# Side-chain changes in a minibinder against a MIP18 family-like domain

The target was a bacterial MIP18 family-like domain-containing protein.

Target sequence: MRIHDSGEAKLQRRMPAAAPAPEGAGLVEQIKARIQEVHDPEIPVNLYDLGLIYEIRPSAASRSCVIRMTLTSANCPEAQSLPVQVQQAAESVDGIDHAHVVLVWEPAWDKSMMSDEAQLHLGLL

Starting binder: GRLSPEEAYEIGFEKMDAFFVRLERRLIALGVSGARRRAIYSRAFDFIERNYLNSPEGWRRLAA

Here is the predicted structure of the unmutated complex.
Amino acid sequence: MRIHDSGEAKLQRRMPAAAPAPEGAGLVEQIKARIQEVHDPEIPVNLYDLGLIYEIRPSAASRSCVIRMTLTSANCPEAQSLPVQVQQAAESVDGIDHAHVVLVWEPAWDKSMMSDEAQLHLGLL
Amino acid sequence: GRLSPEEAYEIGFEKMDAFFVRLERRLIALGVSGARRRAIYSRAFDFIERNYLNSPEGWRRLAA
């Protein structure tokens, strides 16, 4: 997949910030909102809109969360920090003291997993 | 038999969650403060993470 080649494209590269979770939102929505602040180092889209987050599974009793996610490329060195950033995002939510990321490779990520907004932003629709 | 990675994850997560639900109930019944319960859950989670959650084999053991 190609990113825009022009210097002008660099001036508009990130999608607008996602809205904060609504007041009273459950843990999943709160964790989603924090993950939407984490961006891929190469693609100017947050990890949730990229479709990299396969499951967010909190437990209120244990104050913990397990998240299943993937990466667009296993070989990108900077992308290897993304699981830690997702863990930290989830742990920033009131009610979650510990998060654990399970890195999975099935289903394999495909660009159709991106949100419609992300696909439009990148010019794929 | 051998669980697929997906089956091990699902069963293992359910067992881990049930463990923490039971632990919370017991600690509340014993009068343990919220702050102390949080510390206990944190140590229990660290133990489970260290021993089970970092490999497919670990998830299978958790699910067993």

All structures and all effects on binding were predicted, not measured.

## R38→G + L53→A

The predicted effect of R38→G + L53→A was strongly negative. In the starting binder, R38 on helix 2 formed a salt bridge with target D97 and lay against target R63 despite their like charges. The loop residue L53 rested on target H100, with a backbone hydrogen bond between them. With both side chains cut back, the binder could not be placed reliably, and either loss may have been responsible.

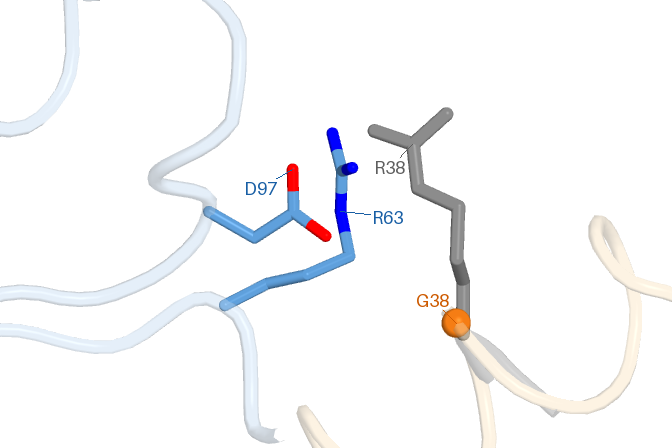
R38→G laid onto the earlier pose, with the old side chain gray, the new residue orange, and target R63 and D97 blue. Throughout, dashed lines are the polar contacts of just the one model drawn; the description keeps to bonds found in a majority of the models.

## E6→D

E6→D, on helix 1, was neutral in the prediction, so the starting design remained the current lead. Aspartate is a methylene shorter than glutamate, but it still made the salt bridge to target R68.

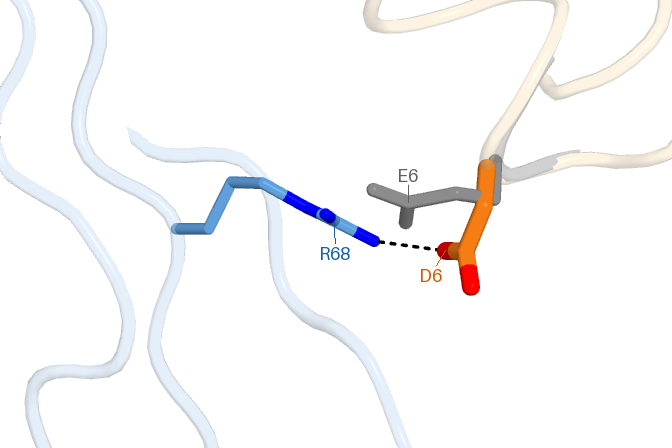
E6→D beside target R68.

## Y9→H + F13→G

Y9→H + F13→G had a large negative predicted effect. On helix 1, Y9 had hydrogen-bonded to target E55 and lain across E55, V66 and R68, while F13, a turn along, covered target R57 and V66. The variant had no dependable binding mode. Shrinking one ring and deleting the other probably uncovered much of this strand surface.

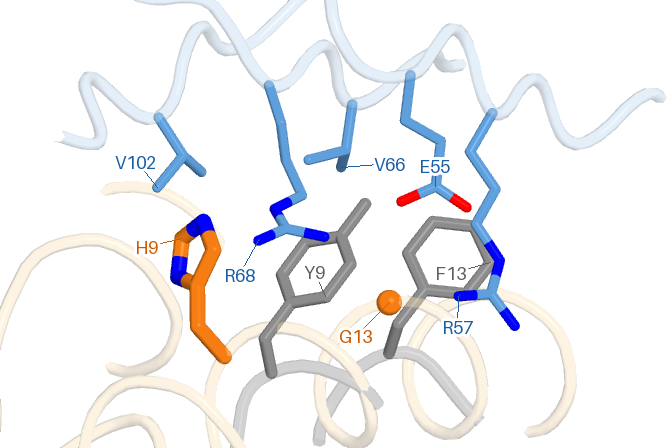
Y9→H + F13→G laid onto the earlier pose, with target E55, R57, V66, R68 and V102.

## D46→R

With D46→R the predicted effect was positive, and this variant became the current lead. The helix 2 aspartate had only grazed target H98, whereas arginine settled against it. The longer side chain probably helped by offering more surface to the imidazole ring.

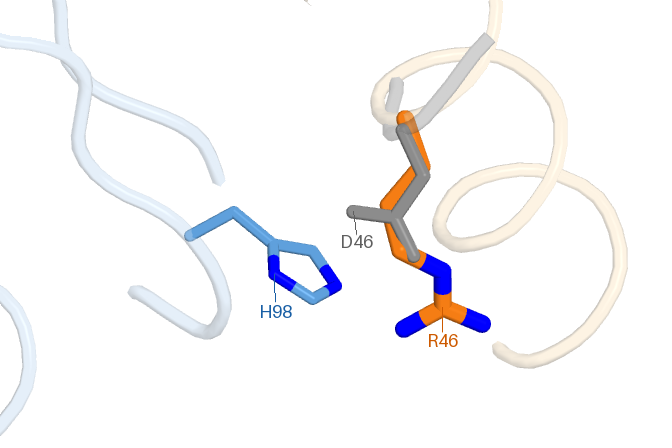
D46→R beside target H98.

## E6→D + G58→A

E6→D + G58→A gave a positive predicted effect, and both changes were carried forward. Binder D6 kept the salt bridge to target R68, and position 58, in helix 3, had no persistent target contact before or after, so the contacts did not explain the gain. Since E6→D alone had been neutral in the starting design, alanine was the likelier source, perhaps because it stabilizes a helix better than glycine.

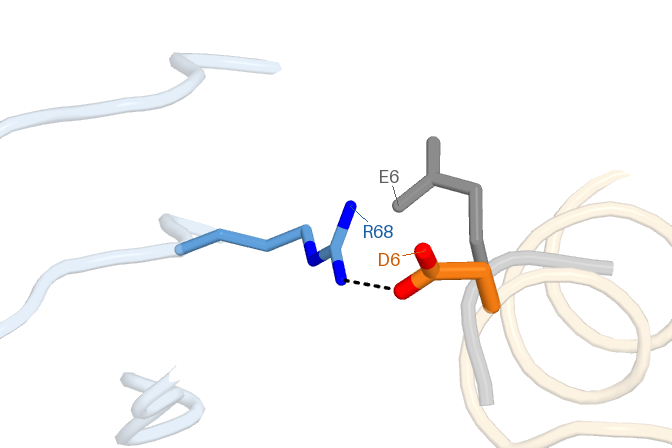
E6→D with target R68.

## R38→H + L53→Q

For R38→H + L53→Q, the prediction was strongly negative. No trustworthy complex emerged. Histidine is shorter than arginine and mostly uncharged, making it a poor partner for target D97, and glutamine would put a polar group where leucine had met target H100. Either could have contributed.

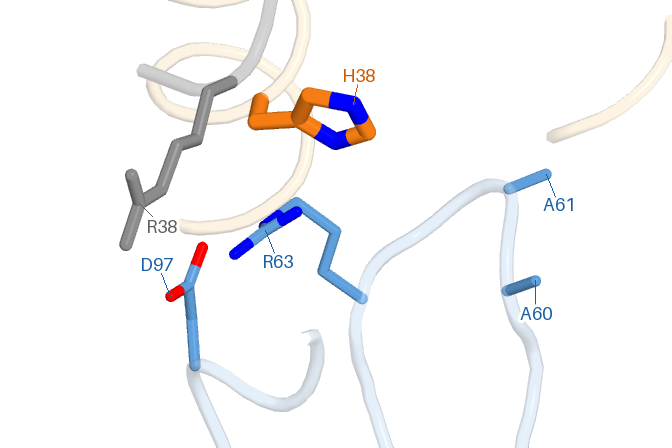
R38→H laid onto the earlier pose, near target A60, A61, R63 and D97.

## Y41→M

Y41→M had an essentially neutral predicted effect and was not kept. The helix 2 tyrosine had leaned on target A61 and S62, which methionine only brushed, and binder F45 lost its contact with target H100. Apparently neither the ring nor that contact was essential.

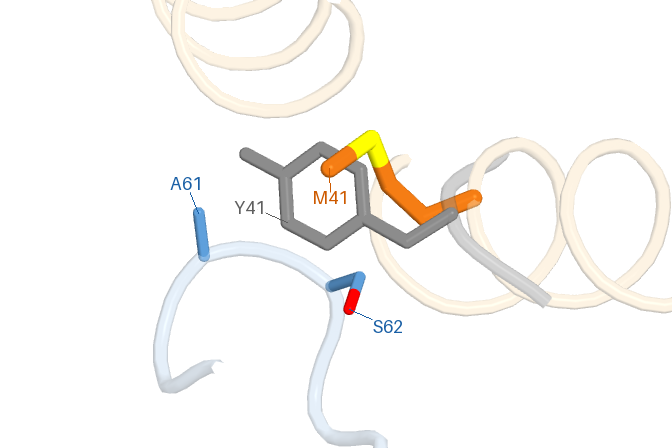
Y41→M beside target A61 and S62.

## E49→S

The predicted effect of E49→S was negative. Serine on helix 2 still touched target H100 but lost the hydrogen bond that glutamate had made to it. Binder N54 picked up a hydrogen bond to that histidine, and binder F45 reached target V66, yet these did not compensate. The longer, charged carboxylate seemed the better partner.

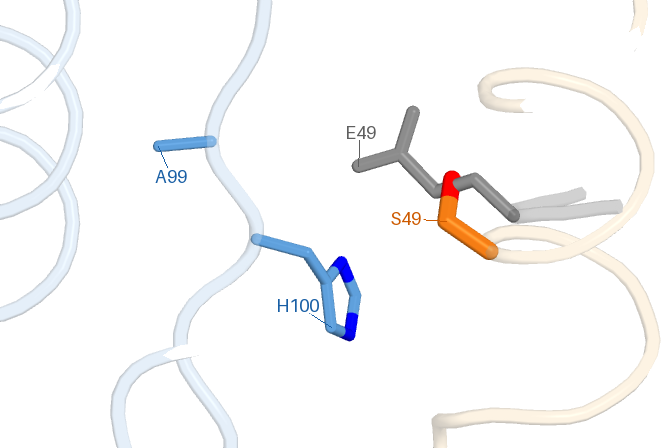
E49→S with target A99 and H100.

## E10→M + R46→Y

Together, E10→M + R46→Y produced a large negative predicted effect. Binder M10 traded a salt bridge with target R57 for packing against R57, V66 and R68, while Y46 lost the arginine's hold on target H98.

The whole binder shifted. Its D6, Y9 and F13 gained contacts with target V102, H100 and S59, respectively, but D6 lost its salt bridge to target R68 and Y9 left target E55. The new packing appeared to be a poor exchange, though neither change could be blamed alone.

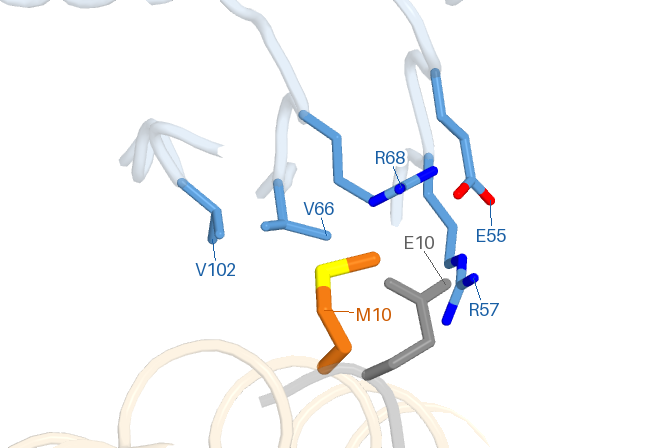
E10→M with the old binder laid onto the new pose, showing target E55, R57, V66, R68 and V102.

## E10→F

E10→F came out neutral in the prediction, leaving the current lead in place. Phenylalanine lay against target R57 in place of the salt bridge, and binder Y9 gave up target E55 while gaining V102 and V104. The charge at position 10 thus looked replaceable, at least by a ring that could sit against arginine.

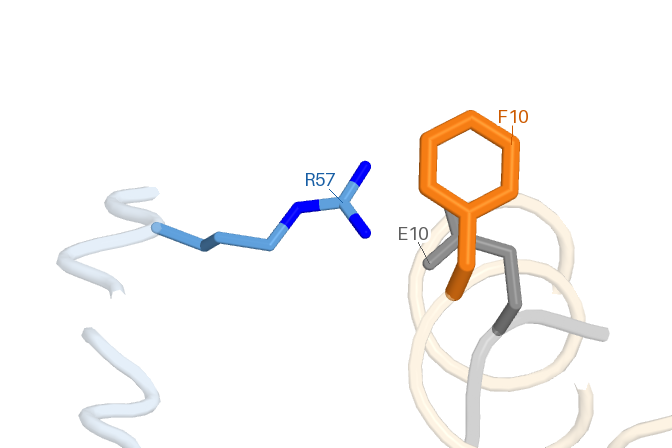
E10→F beside target R57.

## E24→M

The single change E24→M was predicted to have a strongly negative effect. The helix 1 glutamate had rested against target A61, and with methionine the binder had no well-defined placement. That modest contact did not explain so large a loss.

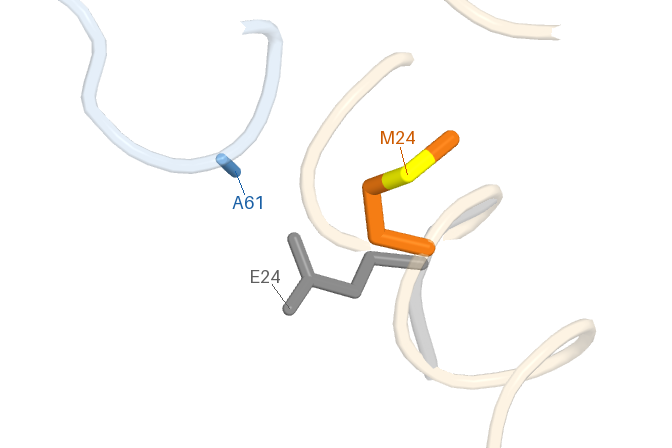
E24→M laid onto the earlier pose, near target A61.

## E14→R + G34→E

E14→R + G34→E had a positive predicted effect and became the current lead. On helix 1, a salt bridge from E14 to target R57 gave way to two arginines close together, which would ordinarily be unfavorable. On helix 2, G34 had made no lasting contact, and E34 only just reached target R63. Glutamate may have steadied the helix or offset nearby positive charge, but the contacts gave no clear explanation, and neither change was tried alone.

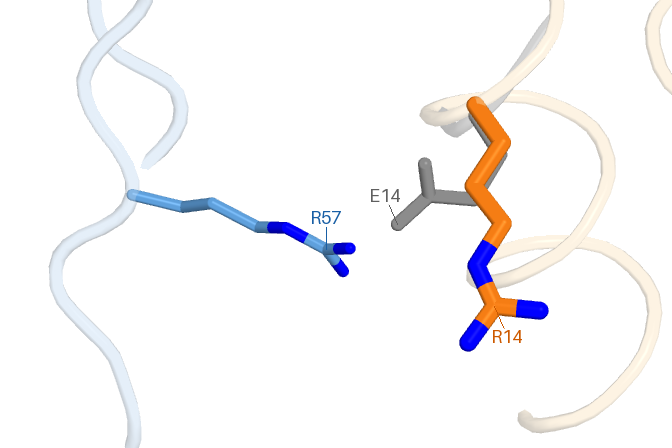
E14→R beside target R57.

## R38→K + L53→F

A large negative effect was predicted for R38→K + L53→F. The binder's position became uncertain even though the charge at 38 and the hydrophobic character at 53 were preserved. Lysine may not have reproduced the flat guanidinium's fit with target D97 and R63, or phenylalanine may have been too bulky beside target H100.

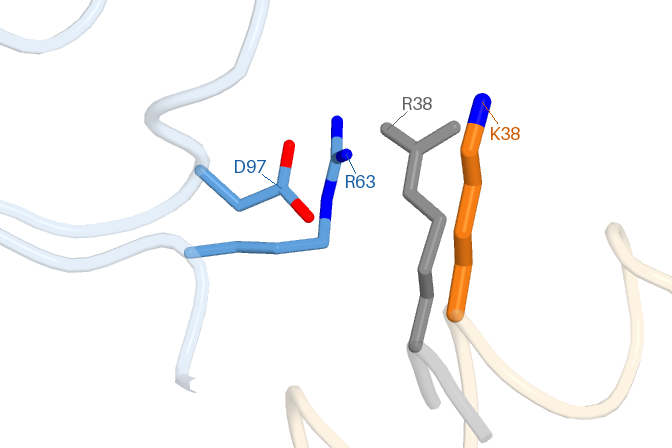
R38→K with target R63 and D97.

## F20→T

F20→T was strongly negative in its predicted effect. The helix 1 phenylalanine had covered target S62, and without it no convincing binding mode remained. Threonine is small, polar and β-branched, so it could have both removed packing surface and weakened the helix.

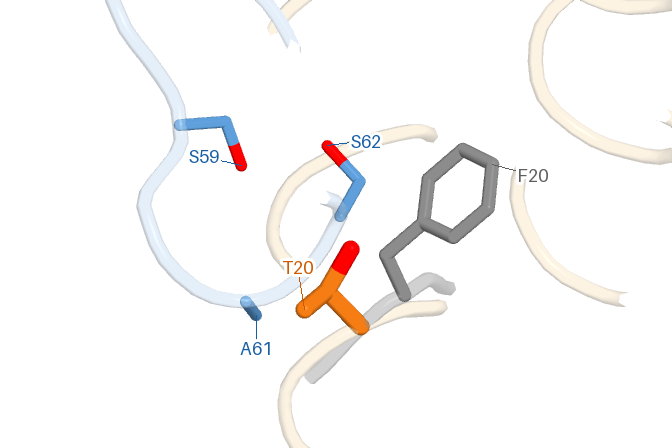
F20→T laid onto the earlier pose, with target S59, A61 and S62.

## D17→E

For D17→E, the predicted effect was negative and large. The helix 1 aspartate had hydrogen-bonded to target S59, which glutamate hardly contacted, and binder Y41 also came away from target S62. With the charge unchanged, the likely problem was length, as the extra methylene would put the carboxylate out of position.

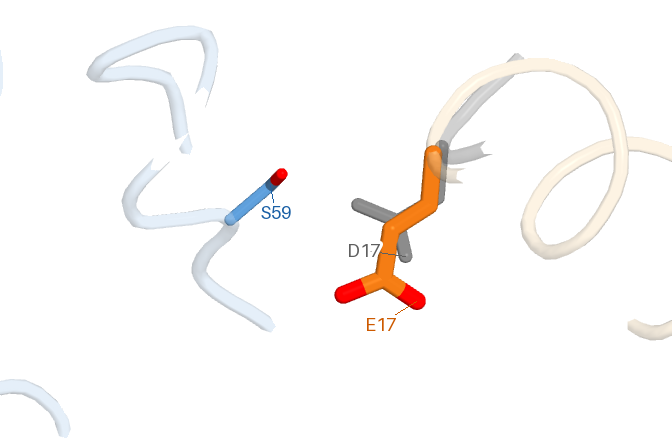
D17→E beside target S59.

## Y41→I

Y41→I had a positive predicted effect and was kept. Isoleucine held the contact with target S62, and binder F20 gained target A61, while binder E24 and F45 lost their contacts with target A61 and H100, respectively. Methionine had been neutral here in an earlier lead, so removing the ring was probably not enough. Isoleucine's compact, branched shape may have fitted this target helix more snugly.

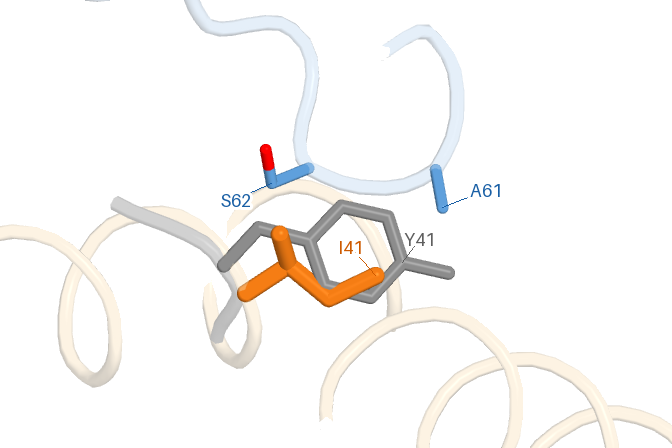
Y41→I beside target A61 and S62.

## The final design and what the target wants

The best design carried E6→D + E14→R + G34→E + Y41→I + D46→R + G58→A, and its predicted improvement over the start was large.

Final binder: GRLSPDEAYEIGFRKMDAFFVRLERRLIALGVSEARRRAIISRAFRFIERNYLNSPEAWRRLAA

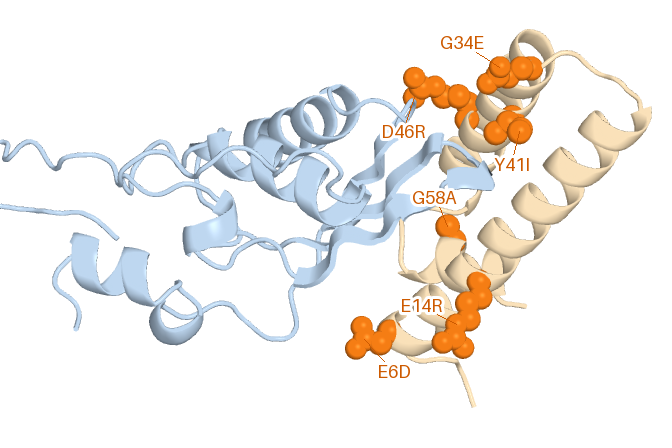
The final complex, with the target pale blue, the binder pale orange, and side chains that differ from the start as orange spheres.

On binder helix 1, the predictions favored aromatic side chains at 9 and 13, over the target strands around E55, R57, V66 and R68, and at 20, against target A61 and S62. They preferred a short aspartate at 17 for target S59 and accepted either acid at 6 for target R68. Position 10 tolerated glutamate or phenylalanine, and a salt bridge from 14 was not required.

On helix 2, they favored isoleucine at 41 against target S62, arginine at 46 against target H98, and glutamate at 49 to hydrogen-bond with target H100. In the final model, binder S42 and R46 both hydrogen-bonded to target H98, F45 lay on target S64 and H98, and W59 in helix 3 met target V102, although 42, 45 and 59 were never varied. Binder R14, E34 and A58 were supported only as parts of paired changes.

The predictions also favored keeping binder R38 by target D97 and binder L53 on target H100, since every joint replacement was strongly negative. They disfavored shrinking the helix 1 aromatics, lengthening D17, shortening E49 to serine, putting methionine at 24, and combining M10 with Y46.